The starting design is an antibody Fv set against a largely helical face of a CBS domain-containing protein from Cystobacterineae. All structures and binding outcomes here are computed, not measured.

Target: MLTVDELMTRELVTLKEDDDIVRGDDLLAEYDIRHLPVVKDGKLVGLVSHRDLIRALARHERSPGSPPLQVRDIMTRAPETLRPRSSVREAIHKLLDRKFGCVPVVEDGDRLVGILTETDLIRLAGRLLDKDERH

Starting design: VH: QVQLVQSGAEVKKPGASVKVSCKASGYTLEYRRTHWVRQAPGQGLEWMGYINFRRDKPSYHQNFKDRVTMTRDTSISTAYMELSRLRSDDTAVYYCARPLFKTAFFMSAGIWGQGTTVTVSS VL: DIVMSQSPSSLSASVGDRVTITCKSSQSLYDPDFDFILLAWYQQKPGKSPKLLIYWIDFLRSGVPDRFSGSGSGTDFTLTISSLQPEDFATYYCQQSNNRVTFGQGTKLEIK

Numbering is sequential along each chain, and antibody residues are marked heavy or light. In CDR-H3, heavy Phe101 and Phe106 cover a nonpolar patch of target Ile54, Leu57 and Ala58, while heavy Lys102 pairs with target Asp26. CDR-H2 meets target Glu30 and Tyr31, and CDR-L1 faces target Arg51 and Arg55. Each variant is made from the best design so far, called the parent.

## Variant 1: heavy 32 and 105

Heavy arginine 32, which has no stable contact, changes to glutamate, and heavy phenylalanine 105, against target Arg34 and His50, to methionine. With both in place, the binder is predicted to underperform the parent. No reliable pose emerges, so the cause is uncertain.

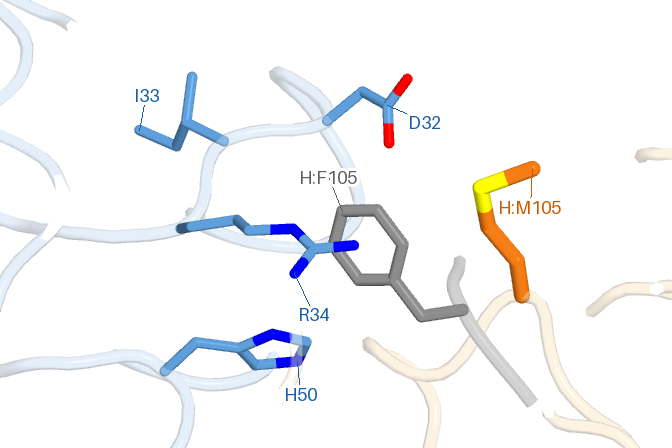
Heavy phenylalanine 105 to methionine near target Arg34 and His50, with the old side chain gray, the new orange and the target blue. Throughout, dashed lines are the polar contacts of just the one model drawn; the discussion ignores those that don't recur across predictions.

## Variant 2: heavy 101, light 56

Heavy phenylalanine 101, on target Leu57 and Ala58, changes to glutamate, and light tryptophan 56, on target Ile54, to valine. Modelled engagement with the target likely fades. The new contacts are unresolved, but taking two aromatic side chains off a nonpolar patch plausibly costs hydrophobic burial.

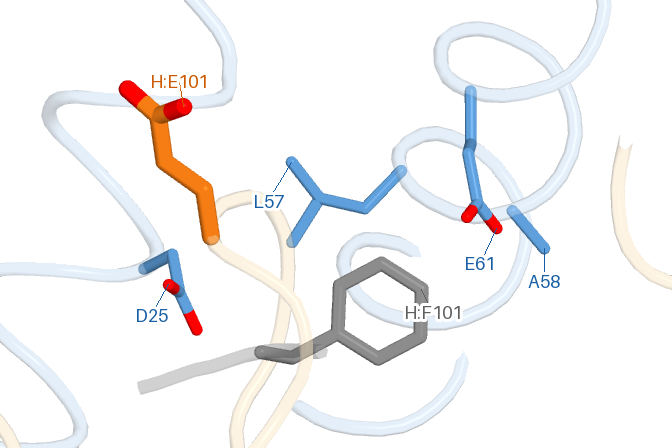
Heavy phenylalanine 101 to glutamate, overlaid on the parent's pose near target Leu57 and Ala58.

## Variant 3: heavy 103, light 33

Heavy threonine 103, hydrogen-bonded to target His50, changes to histidine, and light aspartate 33, whose backbone bonds to target Arg51, to tryptophan. Versus the parent, this is predicted to be the weaker binder. It cannot be placed confidently; either larger side chain may crowd the interface.

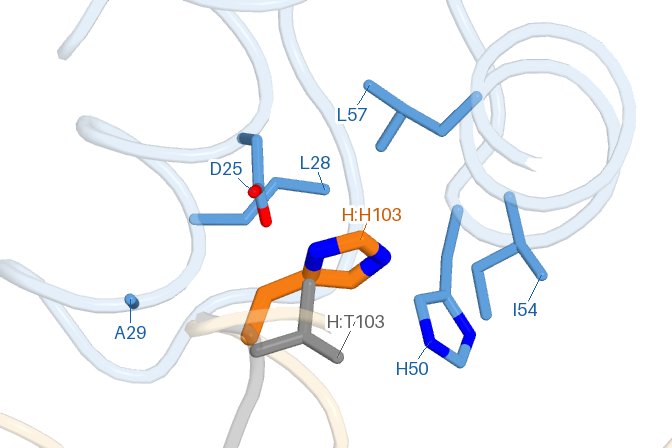
Heavy threonine 103 to histidine among target Asp25, His50 and Ile54.

## Variant 4: heavy 100 and 106

Heavy leucine 100, without a lasting contact, changes to tyrosine, as does heavy phenylalanine 106, on target Ile54. The prediction for the pair: a worse binder. There is no dependable structure to explain why.

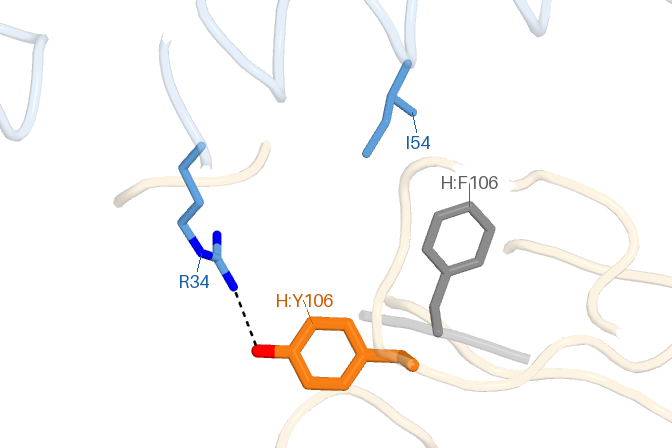
Heavy phenylalanine 106 to tyrosine beside target Arg34 and Ile54.

## Variant 5: heavy 55, light 35

Heavy arginine 55, against target Tyr31, changes to lysine, and light aspartate 35, salt-bridged to target Arg55, to glutamate. As far as predicted binding goes, the pair is detrimental. The pose is uncertain, but both charges are preserved, suggesting that side-chain shape matters.

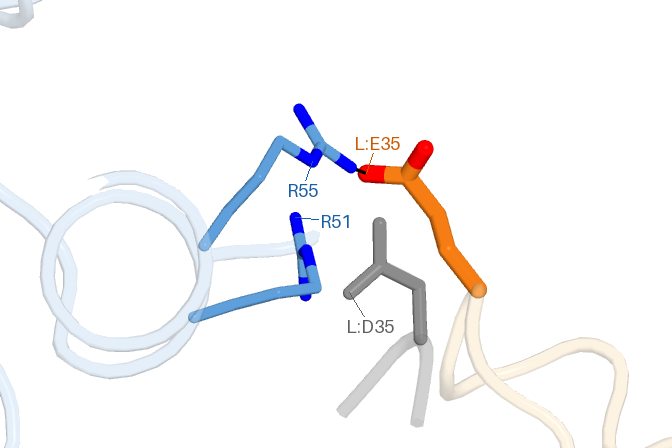
Light aspartate 35 to glutamate beside target Arg51 and Arg55.

## Variant 6: heavy 103, light 34

Heavy threonine 103, touching target Asp25, His50 and Ile54, changes to serine. Light phenylalanine 34, grazing target His50 and Arg51, changes to aspartate. The variant is expected to bind more strongly than the parent, and replaces it.

Heavy Ser103 hydrogen-bonds to target Asp25 and His50 through both backbone and side chain, and nestles against target Leu28 and Ala29. Light Asp34 meets target Arg51, and heavy Arg55 gains a salt bridge to target Asp32. Losing a methyl may let CDR-H3 seat better, while aspartate suits its basic neighbour; either could be responsible.

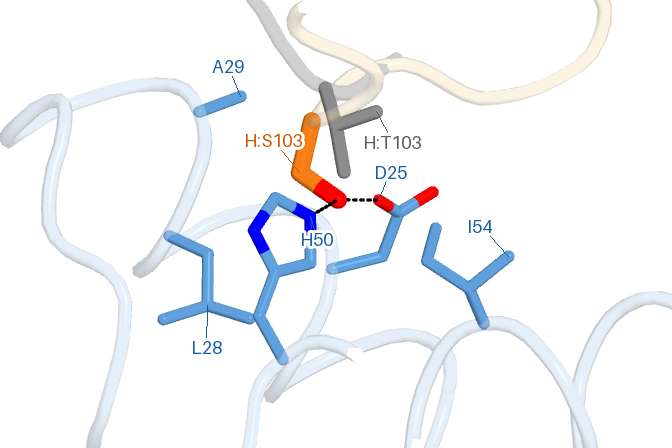
Heavy threonine 103 to serine among target Asp25, Leu28, Ala29 and His50.

## Variant 7: heavy 101 and 102

Heavy phenylalanine 101, on the nonpolar patch, changes to histidine, and heavy lysine 102, bonded to target Asp25 and Asp26, to glycine. With these in place, the modelled binder underperforms the parent. The pose shifts, the histidine holds no stable contact, and the glycine only brushes the target. Lost packing and a lost salt bridge probably both contribute.

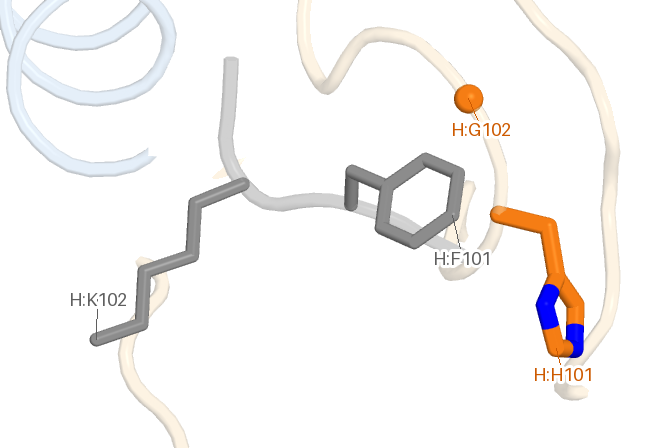
Heavy phenylalanine 101 to histidine and lysine 102 to glycine, with the parent overlaid on the new pose.

## Variant 8: heavy 54, light 30

Heavy arginine 54, against target Glu30, changes to lysine, and light tyrosine 30, with no regular partner, to aspartate. Predicted engagement likely remains steady, and the parent stays. The lysine keeps the contact and the charge, and the aspartate finds no partner, which may explain the tolerance.

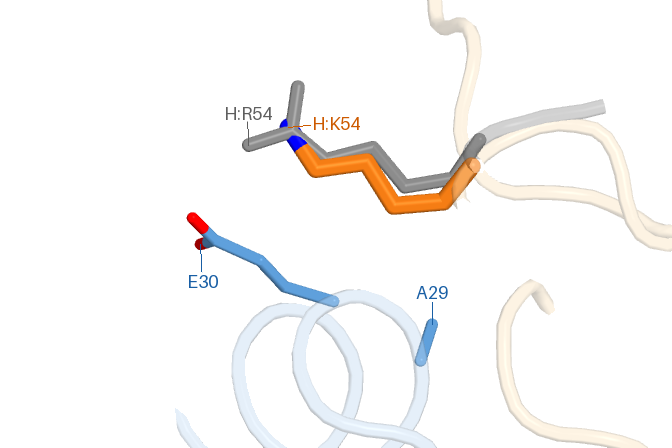
Heavy arginine 54 to lysine beside target Ala29 and Glu30.

## Variant 9: light 36 and 59

Light phenylalanine 36, against target Arg51, changes to leucine, and light phenylalanine 59, on target Ala58, to tyrosine. Versus the parent, this is predicted to be much the stronger binder, and it becomes the new parent.

Light Leu36 only skims target Ile54 and Arg55, and light Tyr59 stays on target Ala58. Elsewhere, heavy Arg54 moves from target Glu30 to Tyr31 and Asp32, and heavy Arg55 bonds to the backbone of target Asp32. The local contacts do not explain so large a gain; the antibody may settle better as a whole.

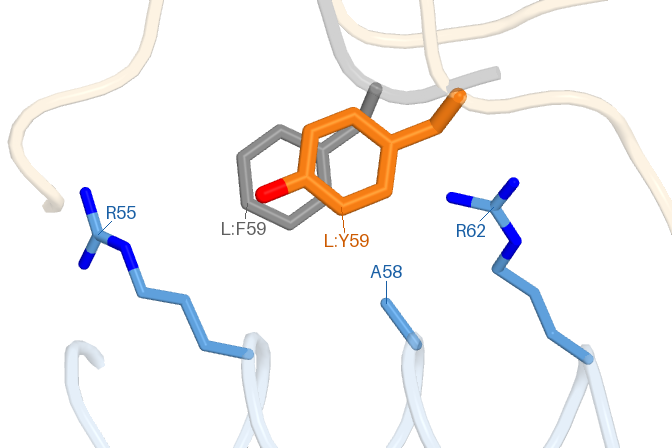
Light phenylalanine 59 to tyrosine near target Arg55, Ala58 and Arg62.

## Variant 10: heavy 103, light 60

Heavy serine 103, linking target Asp25 and His50, changes to histidine, and light leucine 60, grazing target Glu61 and Arg62, to glutamate. The computed result: a far worse binder. The histidine still bonds to both partners and the glutamate remains peripheral, but CDR-H2 loses hydrogen bonds to target Asp32. Extra bulk at heavy 103 may disturb the neighbouring loop.

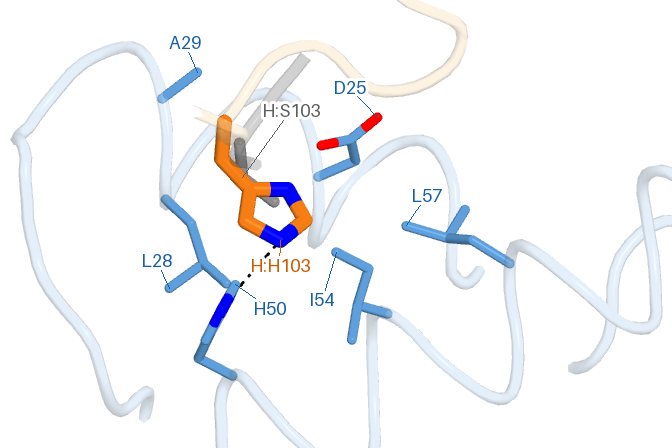
Heavy serine 103 to histidine among target Asp25, His50 and Ile54.

## Variant 11: heavy 54, light 61

Heavy arginine 54, on target Tyr31 and Asp32, and light arginine 61, just reaching target Glu61, both change to glutamine. For predicted binding, this is severely detrimental. No trustworthy pose results, though removing two positive charges near acidic residues is a plausible cause.

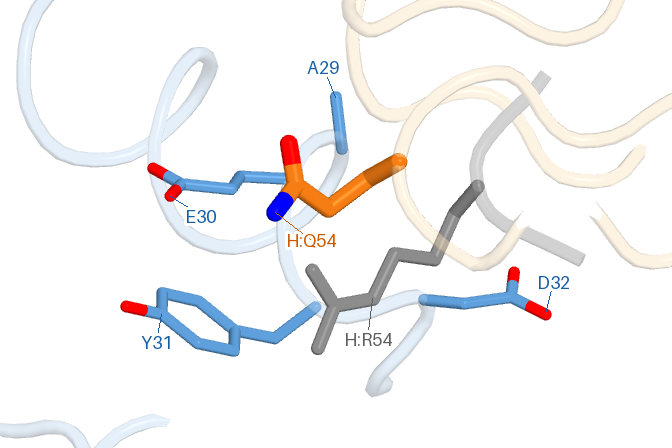
Heavy arginine 54 to glutamine near target Glu30, Tyr31 and Asp32.

## Variant 12: heavy 32, light 35

Heavy arginine 32 changes to tyrosine, and light aspartate 35 to glutamate. In this parent, the arginine pairs with target Asp32 and bonds to the backbone of target Leu28 and Ile33, while the aspartate holds target Arg51 and Arg55. The variant is expected to bind far more weakly. Its placement is unresolved, but tyrosine is unlikely to reproduce the arginine's charged network.

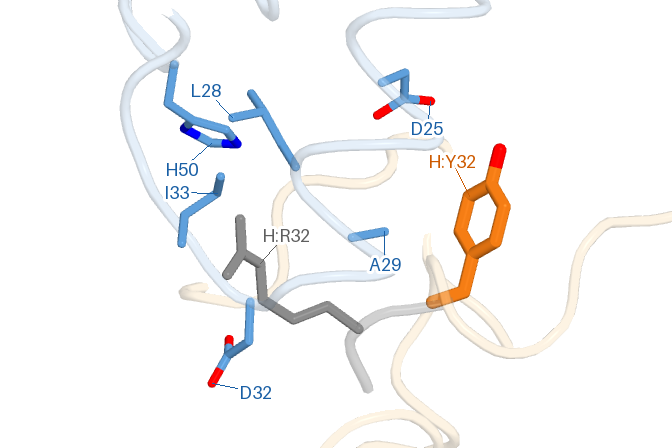
Heavy arginine 32 to tyrosine, overlaid on the parent's pose near target Leu28, Asp32 and Ile33.

## Variant 13: heavy 100, light 61

Heavy leucine 100, now against target Glu61, changes to phenylalanine, and light arginine 61, brushing the same residue, to asparagine. With both in place, the binder is predicted to fall far below the parent. Without a settled pose, crowding and lost charge remain guesses.

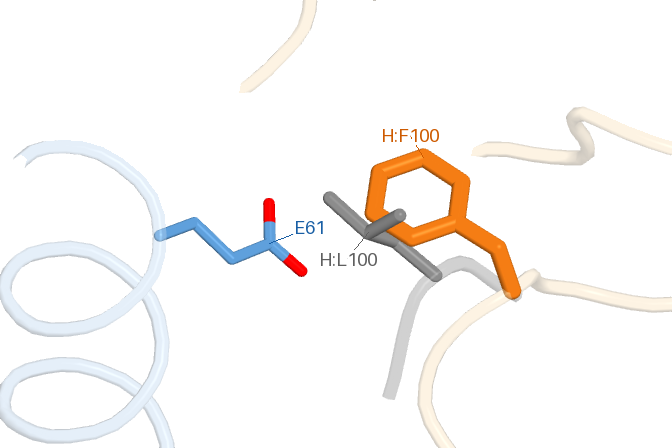
Heavy leucine 100 to phenylalanine beside target Glu61.

## Variant 14: heavy 55 and 102

Heavy arginine 55, gripping target Asp32, changes to lysine, and heavy lysine 102, bonded to target Asp25 and Asp26, to proline. Modelled engagement likely fades. Heavy Lys55 keeps the salt bridge but loses the hydrogen bond to the target backbone. The proline merely rests on target Asp25, presumably because it has neither a charge nor a backbone NH to offer.

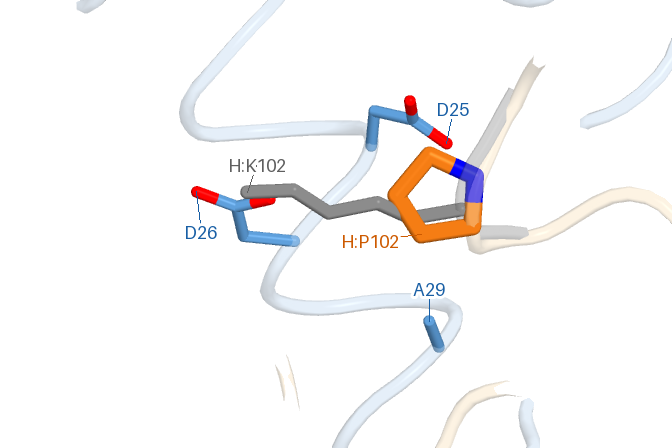
Heavy lysine 102 to proline near target Asp25, Asp26 and Ala29.

## Variant 15: heavy 32, light 32

Heavy arginine 32, paired with target Asp32, changes to tyrosine, and light proline 32, whose backbone bonds to target Arg51, to serine. Versus the parent, this is predicted to be much the weaker binder. No clear pose emerges, but suspicion falls on the tyrosine shared with variant 12.

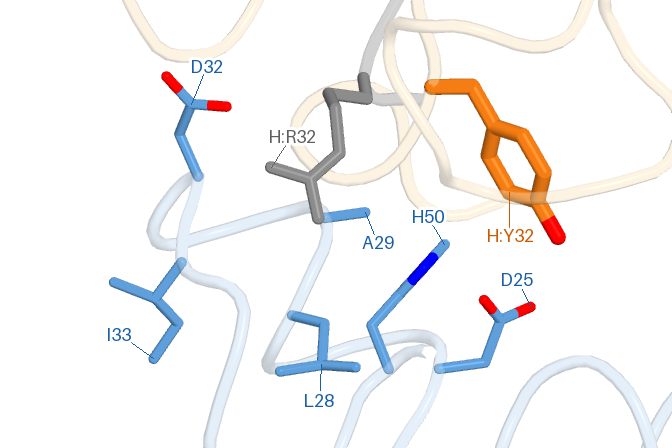
Heavy arginine 32 to tyrosine, laid onto the parent's pose near target Asp25, Leu28 and Asp32.

## Variant 16: heavy 28, light 35

Heavy threonine 28, with no stable contact, changes to serine, and light aspartate 35, holding target Arg51 and Arg55, to glutamate. The prediction: a far worse binder. The serine is likewise unengaged, while the glutamate loses the bonds to target Arg55 and only grazes target Arg51. Neighbouring light Asp34 also loses hydrogen bonds, so one extra methylene probably upsets the fit of CDR-L1.

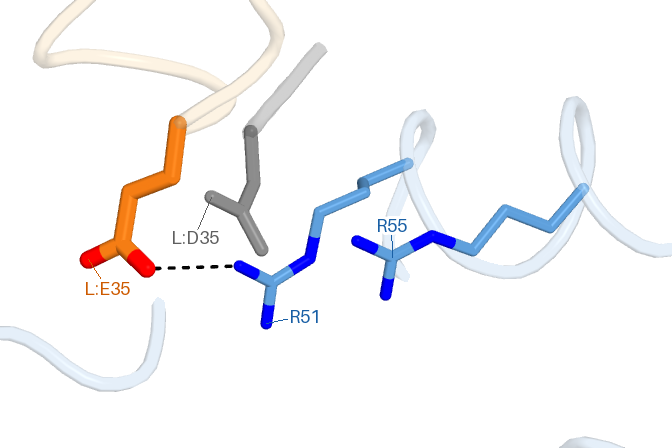
Light aspartate 35 to glutamate near target Arg51 and Arg55.

## Variant 17: heavy 102, light 35

Heavy lysine 102, paired with target Asp26, changes to proline, and light aspartate 35, paired with target Arg55, to glutamate. As far as computed binding goes, the combination is highly detrimental. Both salt bridges disappear, as does that between heavy Arg32 and target Asp32, suggesting that both chains loosen their hold.

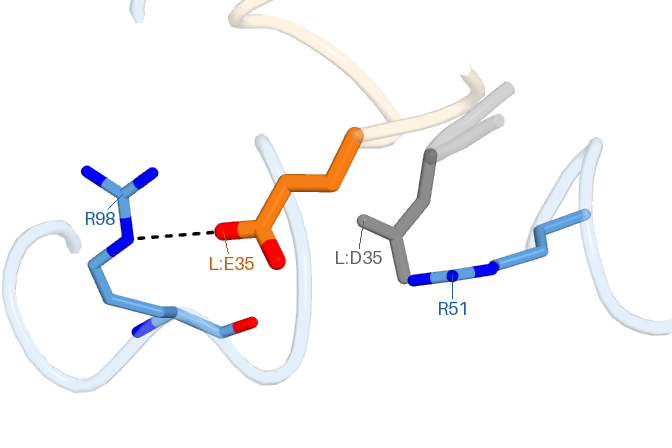
Light aspartate 35 to glutamate near target Arg51 and Arg98, with the parent overlaid on the new pose.

## The design carried forward

The best design is variant 9, carrying heavy Ser103 and light Asp34, Leu36 and Tyr59. It is predicted to bind far better than the start, with moderate confidence in its interface.

Final design: VH: QVQLVQSGAEVKKPGASVKVSCKASGYTLEYRRTHWVRQAPGQGLEWMGYINFRRDKPSYHQNFKDRVTMTRDTSISTAYMELSRLRSDDTAVYYCARPLFKSAFFMSAGIWGQGTTVTVSS VL: DIVMSQSPSSLSASVGDRVTITCKSSQSLYDPDDDLILLAWYQQKPGKSPKLLIYWIDYLRSGVPDRFSGSGSGTDFTLTISSLQPEDFATYYCQQSNNRVTFGQGTKLEIK

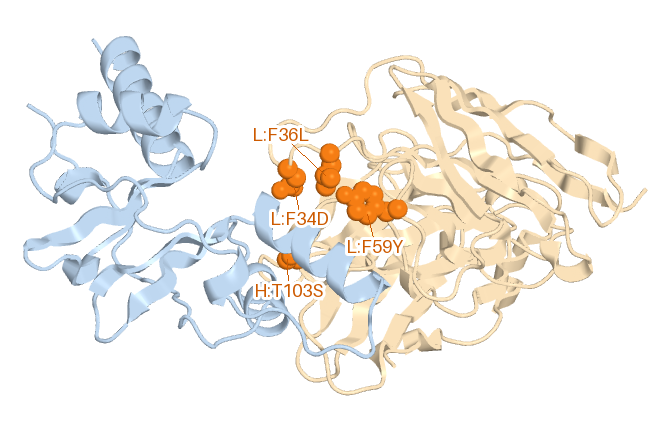
The final complex, with the target pale blue, the binder pale orange and side chains that differ from the start as orange spheres.

Because changes come in pairs, individual preferences are inferred. The predictions favor positive side chains toward the target's acidic stretch from Asp25 to Asp32: heavy Arg32, Arg55 and Lys102, plus arginine at heavy 54, where an earlier parent tolerates lysine. They favor a small hydrogen-bonding serine at heavy 103, between target Asp25 and His50. The nonpolar patch suits the aromatic heavy Phe101 and Phe106 and light Trp56 and Tyr59, while target Arg51 and Arg55 suit short acidic side chains, especially light Asp35.

The predictions disfavor designs with histidine at heavy 103, polar replacements at heavy 101, or lost positive charge at heavy 32, 54 or 102. Keeping the charge is not always enough: every variant with glutamate at light 35 is predicted to bind more weakly than its parent.